# Designing a minibinder against an Arm DNA-binding domain

The target was an Arm DNA-binding domain-containing protein from an unclassified Chryseobacterium.

Target sequence: MEINKLNILFVISKSRINKVGLAPLFCRITYQDERKQFAIGLFINPSHWQNTKQKAHPPNEHNKFINSQLSLIKNEINQAFLFLQLQKTDFDTEKIYKQYKGETQNEDKDINGCIQLP

Starting binder sequence: SPAMAAFKNPRAYFMLLMVFSHARERGRDIYSRALRREARRFLRENGFDVSDRQLDLVADVVDREAQ

The predicted pose of the binder on its target:
């Protein structure tokens, strides 16, 4: 069977810009026509977000940190997805999200700040 | 970065860096009491308590980078 593609997209919310002028970043996963969107605990200057390229720009110190965290999150979600595929049971976006949280929720809190915000 | 070493979690450092950098871009005084109060509140809402020393260190980084 051809495996359906998992799409991972990062989005900002300009309607939720906070008092210091930063926009929250969310992760949106799409699988089998279902979407799940969740906060990832990162914030960005909204004028620095390149939605088409899925990256923060210009490449200053804090934007490089953002891009590094987005890459890490994407890798962790893909790992959760591969794990579920190997179980050979049906799953949806909610189960992908729960697997991703479970894999990262039990980690040491000082290792992976992108998943568990202190 | 020497300023980053003052933080147990590097996420707090980068959040502050973003706040002060953004404020500077908008022409705000990054040493004002109002901005420092806003920055501290934002960090606290996200699980970080930051000291006056930490706030000064990051503001100084942003100030040096703008010159």
């Amino acid at each position: 069977m051809e495996i359906n593609k998992l799409n991972i997209l990062f989005v900002i919310s300009k309607s939720r810009i906070n008092k210091v002028g930063l926009a929250p970043l969310f992760c949106r996963i799409t699988y089998q026509d279902e979407r799940k969107q969740f906060a990832i605990g990162l914030f960005i200057n909204p004028s620095h977000w390149q939605n088409t390229k899925q990256k923060a720009h210009p490449p200053n110190e804090h934007n490089k940190f953002i891009n590094s965290q987005l890459s890490l999150i994407k890798n962790e979600i893909n790992q959760a997805f591969l794990f579920l595929q190997l179980q050979k049971t049906d799953f949806d976006t909610e189960k992908i999200y729960k697997q991703y949280k479970g894999e990262t929720q039990n980690e040491d809190k000082d290792i992976n700040g992108c998943i568990q915000l202190p | 970065s020497p300023a980053m070493a003052a933080f147990k979690n590097p996420r707090a450092y980068f959040m502050l860096l973003m706040v002060f950098s953004h404020a500077r871009e908008r022409g705000r005084d990054i040493y004002s009491r109002a901005l420092r109060r806003e920055a501290r509140r934002f960090l606290r809402e996200n699980g970080f308590d930051v000291s006056d020393r930490q706030l000064d260190l990051v503001a100084d980084v942003v100030d040096r980078e703008a010159q």

All structures and binding outcomes here were computed, not measured.

## Helix 3 and the target's Phe43

Note on the binder edits Tyr13→Asn + Phe42→Tyr + Asn46→Asp: predicted binding went down sharply. In the starting design, Tyr13 on helix 2 hydrogen-bonded to and lay against the target's Glu61. On helix 3, Phe42 rested on the target's Asn18, Val20, Leu22 and Phe43, and Asn46 also met Phe43. The variant could not be placed reliably. Losing an aromatic ring or bringing polar groups to a hydrophobic patch may have hurt, but no single edit could be blamed.

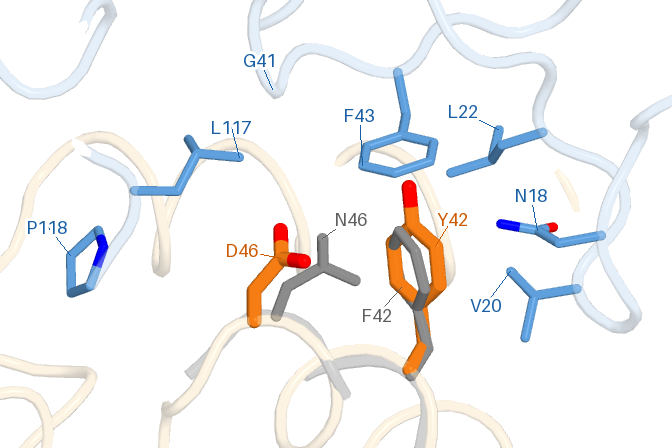
Phe42→Tyr + Asn46→Asp overlaid on the earlier pose near target Asn18, Val20, Leu22 and Phe43, with old side chains gray, new ones orange and target residues blue. These views use one predicted model apiece and draw its polar contacts as dashes; some don't hold up in repeat predictions, and the text doesn't count them.

For the Asn46→Met variant, the predicted strength of binding stayed about the same. Methionine kept the contact with the target's Phe43 and also reached Gly41, while the binder's Met15 lost its hold on Phe43. The changes may have cancelled out, and the starting sequence remained the working design.

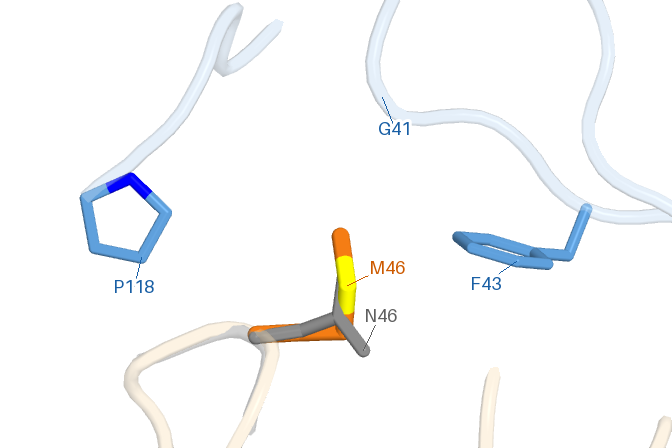
Asn46→Met beside target Gly41, Phe43 and Pro118.

## The middle of helix 2

Met18→Gly on the binder: predicted binding was up against the working design. Methionine had pressed against the target's Phe43, His62 and Ile66, whereas glycine only grazed its Leu22 and His62. The binder's His22 also traded a hydrogen bond with target Asn45 for one with the backbone of Val20. A gain from removing a side chain suggested that methionine had crowded this spot. The edit was carried forward.

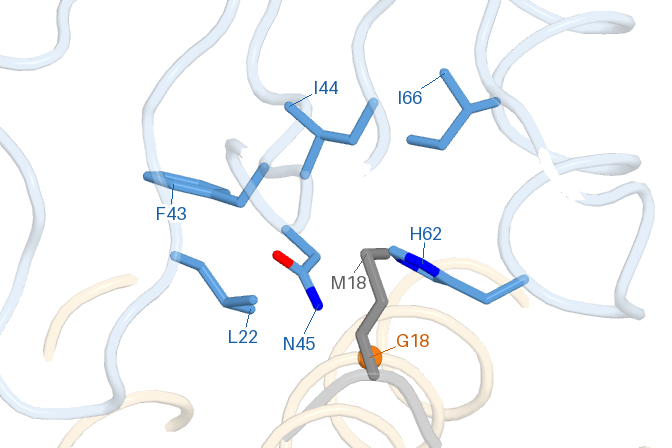
Met18→Gly facing target Leu22, Phe43, His62 and Ile66.

Introducing Leu17→Phe + Glu38→Ile + Glu65→Val gave a steep decline in predicted binding. Leu17 had sat against the target's Glu61 and His62, Glu38 had brushed its Lys19 and Val20, and Glu65 had placed a negative charge near its Glu61. Removing that repulsion might have been expected to help, but the variant had no dependable binding geometry, leaving the separate effects unknown.

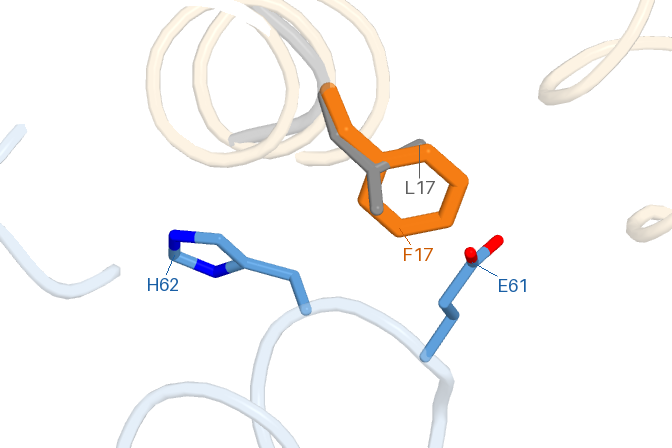
Leu17→Phe overlaid on the earlier pose near target Glu61 and His62.

As a variant of the working design, Val19→Ile was predicted to be a weaker binder. Both side chains leaned on the target's Val20, and the binder's Arg11 even gained a hydrogen bond to target Gln69. The contacts did not explain the loss, though isoleucine's extra carbon may have fitted poorly.

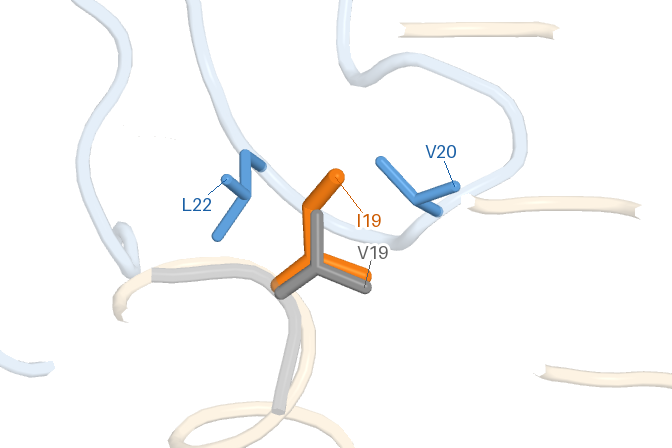
Val19→Ile beside target Val20 and Leu22.

## A binder loop and the surface around target Glu61

Note on Tyr31→Arg: predicted binding went up. Neither residue made lasting contact with the target from this loop. Elsewhere, the binder's Arg41 no longer sat near the like-charged target Lys19, and its Phe42 lost contact with target Asn18. Reduced repulsion was a possible indirect cause. Arg31 joined the working design.

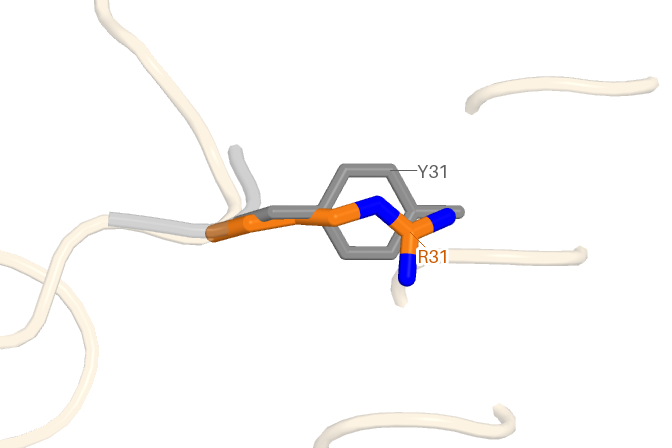
Tyr31→Arg, with no target residue close enough to be drawn.

For the Phe14→Tyr + Phe20→Leu + Val61→Ala variant, the modelled strength of binding grew. Phe14 had touched the target's Glu61 and Phe65, and tyrosine kept only Phe65. Position 20 had no persistent target contact either way, and alanine gave up Val61's faint contact with target Glu61.

The binder's Glu65 now rested on target Asn60 and no longer held its charge near that of Glu61, while its His22 switched from the target's Val20 backbone back to Asn45. Relief of charge repulsion may have helped, although no edit was tested alone. All three were kept.

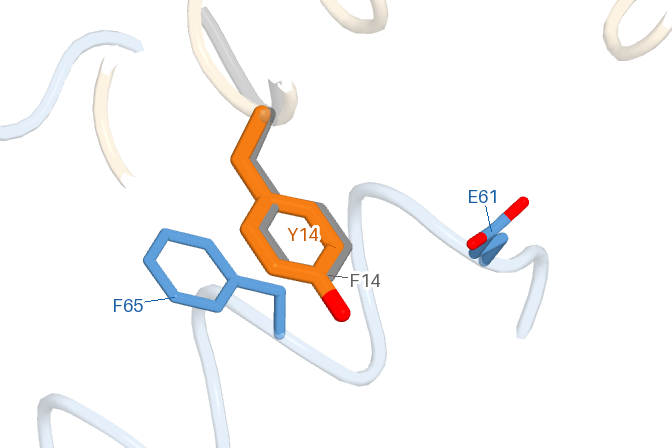
Phe14→Tyr beside target Glu61 and Phe65.

## Helix 2 along the target's Val20 loop

Gly18→Met + His22→Val + Asp29→Asn on the binder: predicted binding was far down against the working design. Methionine filled the space against the target's Leu22, Phe43, His62 and Ile66. Valine still met the target's Gly21 and Asn45, but lost histidine's hydrogen bonds to both and its contact with Leu22. Position 29 stayed off the interface, and the repulsion between binder Glu65 and target Glu61 returned. The result was consistent with crowding at position 18, though the other edits could have contributed.

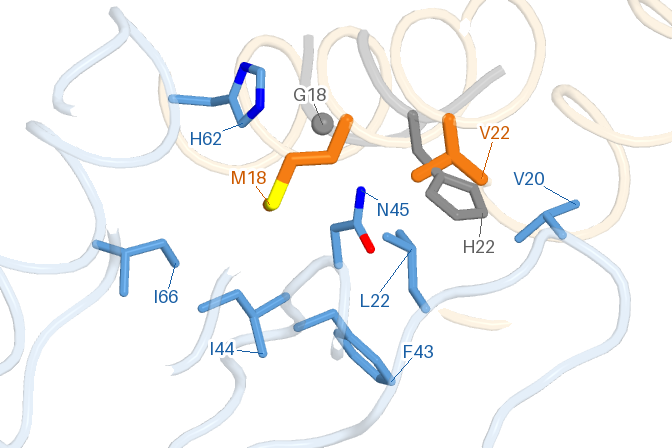
Gly18→Met + His22→Val near target Leu22, Phe43, Asn45, His62 and Ile66.

Introducing Tyr13→Phe + Leu17→Arg + Val19→Leu brought a large decline in predicted binding. Phenylalanine lacked the hydroxyl with which Tyr13 could hydrogen-bond to target Glu61. Arginine put a long, charged chain where Leu17 had met target Glu61 and His62, and leucine enlarged the side chain facing target Val20. No trustworthy complex emerged, so the new contacts were unknown.

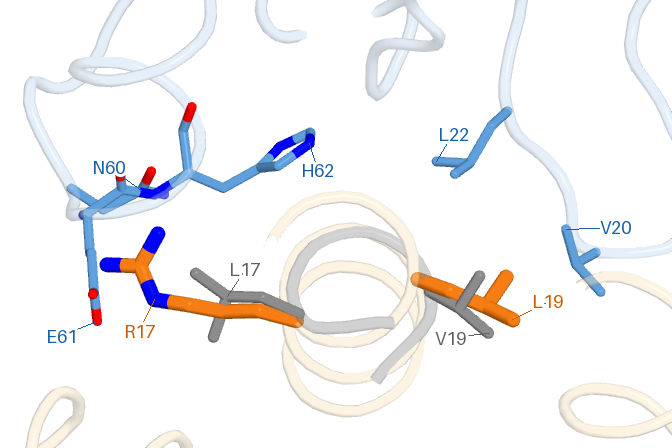
Leu17→Arg + Val19→Leu overlaid on the earlier pose near target Val20, Leu22, Glu61 and His62.

When Val19→Leu went ahead alone, the working design remained by far the better predicted binder. Leucine still touched the target's Val20. The binder's Arg11 gained a hydrogen bond to the target's Gly41 backbone and its Phe42 reached target Leu22, but its Glu65 again approached the charge of target Glu61. This edit alone was enough for a large loss. Together with the isoleucine result, it suggested that position 19 had little room beyond valine.

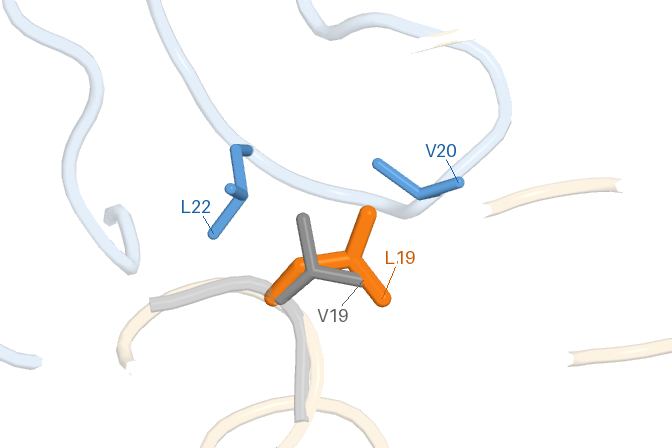
Val19→Leu beside target Val20 and Leu22.

## Around the target's Phe43, Asn45 and His62

As a variant of the working design, Glu25→Gln was a weaker binder in the predictions. Both side chains hydrogen-bonded to the target's Asn45 and His48. Their shapes are similar, so the negative charge probably mattered, perhaps because a carboxylate accepts stronger hydrogen bonds than an amide.

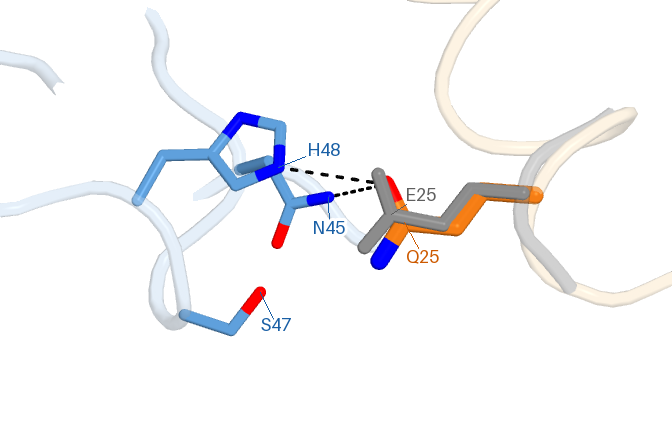
Glu25→Gln near target Asn45, Ser47 and His48.

Note on Phe42→Pro: predicted binding went down a long way. The ring had covered the target's Asn18, Val20 and Phe43, while proline reached only Val20. Lost packing was a likely cause, and proline, which lacks a backbone amide hydrogen, may also have disturbed helix 3.

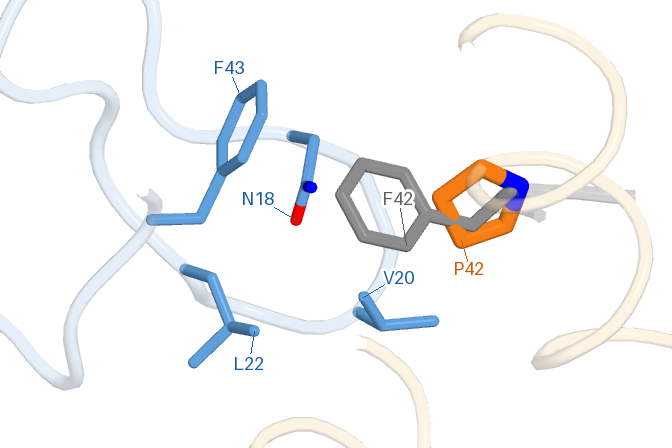
Phe42→Pro facing target Asn18, Val20, Leu22 and Phe43.

For the His22→Leu variant, the computed strength of binding persisted. Leucine gave up the hydrogen bonds to the target's Gly21 backbone and Asn45, yet still lay against target Gly21, Leu22 and Asn45. The binder's Phe42 also gained contact with target Leu22. Hydrophobic packing apparently made up for the polar bonds, but the edit was not adopted.

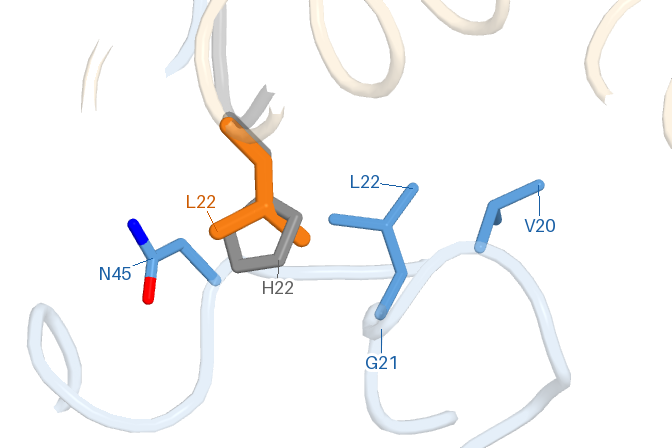
His22→Leu near target Val20, Gly21, Leu22 and Asn45.

Gly18→Arg on the binder: predicted binding was sharply down against the working design. Glycine had only skimmed the target's Leu22 and His62, and with arginine the binder found no reliable placement. A bulky, charged side chain probably suited this tight, largely hydrophobic spot poorly.

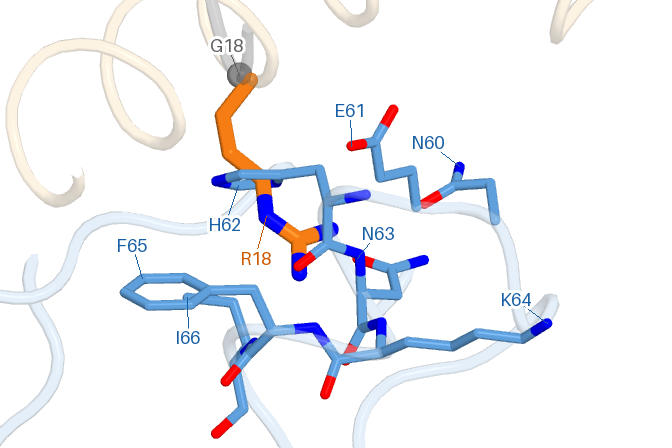
Gly18→Arg overlaid on the earlier pose near target Glu61, His62, Phe65 and Ile66.

Introducing His22→Ile gave no real shift in predicted binding. Like leucine, isoleucine lost the hydrogen bonds but preserved contact with the target's Gly21, Leu22 and Asn45, and the binder's Phe42 again reached target Leu22. Covering this surface seemed to be sufficient. The working design kept histidine.

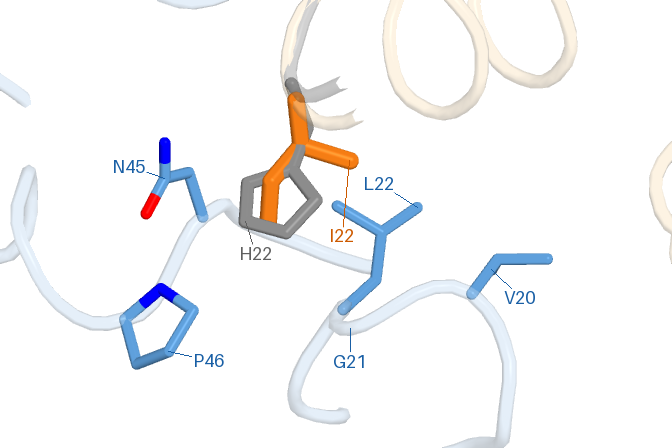
His22→Ile near target Gly21, Leu22, Asn45 and Pro46.

## The flanks at target Gln69 and Gly21

When Arg11→Gln went ahead, the working design was roughly matched in predicted binding. Arginine's hydrogen bond to the target's Gln69 gave way to glancing contacts with its Leu117 and Pro118, suggesting that the bond contributed little. Arg11 was retained.

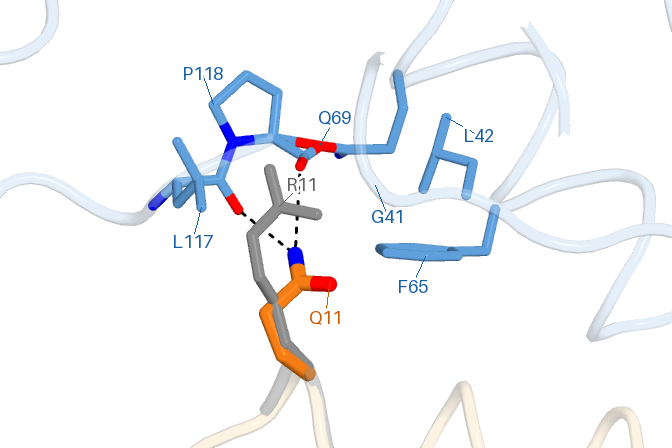
Arg11→Gln near target Gly41, Gln69, Leu117 and Pro118.

As a variant of the working design, Tyr14→Phe + His22→Tyr + Leu55→Phe was predicted to bind about equally well. Phe14 kept the contact with target Phe65 and regained Glu61. Tyr22 lost histidine's hydrogen bonds but spread over the target's Val20 as well as Gly21, Leu22 and Asn45. Position 55 stayed off the interface. Individual effects may have offset one another, and none of these edits was kept.

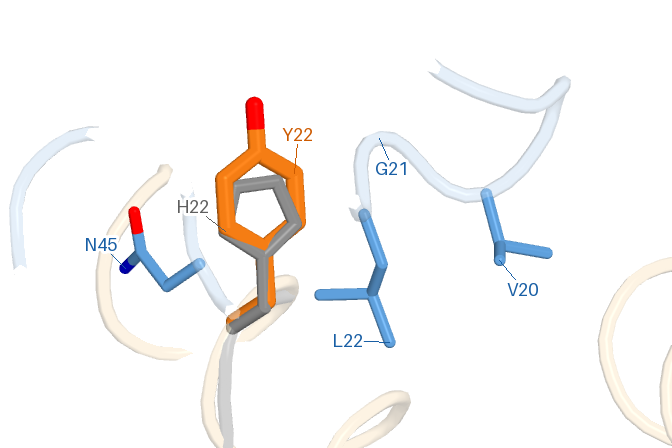
His22→Tyr near target Val20, Gly21, Leu22 and Asn45.

## The whole interface

The best design carried Phe14→Tyr + Met18→Gly + Phe20→Leu + Tyr31→Arg + Val61→Ala. It was predicted to bind far better than the start, with a confidently modelled interface.

Final binder sequence: SPAMAAFKNPRAYYMLLGVLSHARERGRDIRSRALRREARRFLRENGFDVSDRQLDLVADAVDREAQ

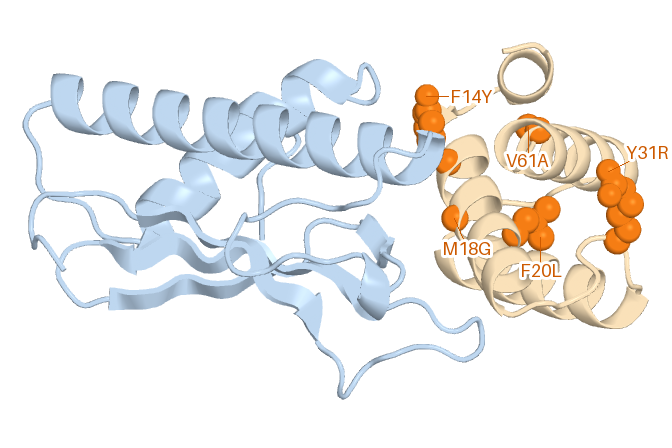
The final complex, with the target pale blue, the binder pale orange and side chains that differ from the start as orange spheres.

The predictions favored an interface carried by the binder's helix 2 and supported by Phe42 on helix 3, whose ring covered target Asn18, Val20 and Phe43. The clearest binder preferences were glycine at 18, valine at 19 against target Val20, and a negatively charged glutamate at 25 against target Asn45 and His48. Position 22 accepted histidine, leucine or isoleucine, each spanning target Gly21, Leu22 and Asn45, and position 11 accepted arginine or glutamine.

The favored design also set Tyr13 and Leu17 against target Glu61, an aromatic residue at 14 against target Phe65, and Met15 against target Phe43. Its Glu65 rested on target Asn60 and hydrogen-bonded to the Glu61 backbone. None of these binder positions was tested alone.

The predictions argued against bulk at 18, larger side chains at 19, a neutral amide at 25 and proline at 42, and more tentatively against like charges close to the target's Lys19 or Glu61.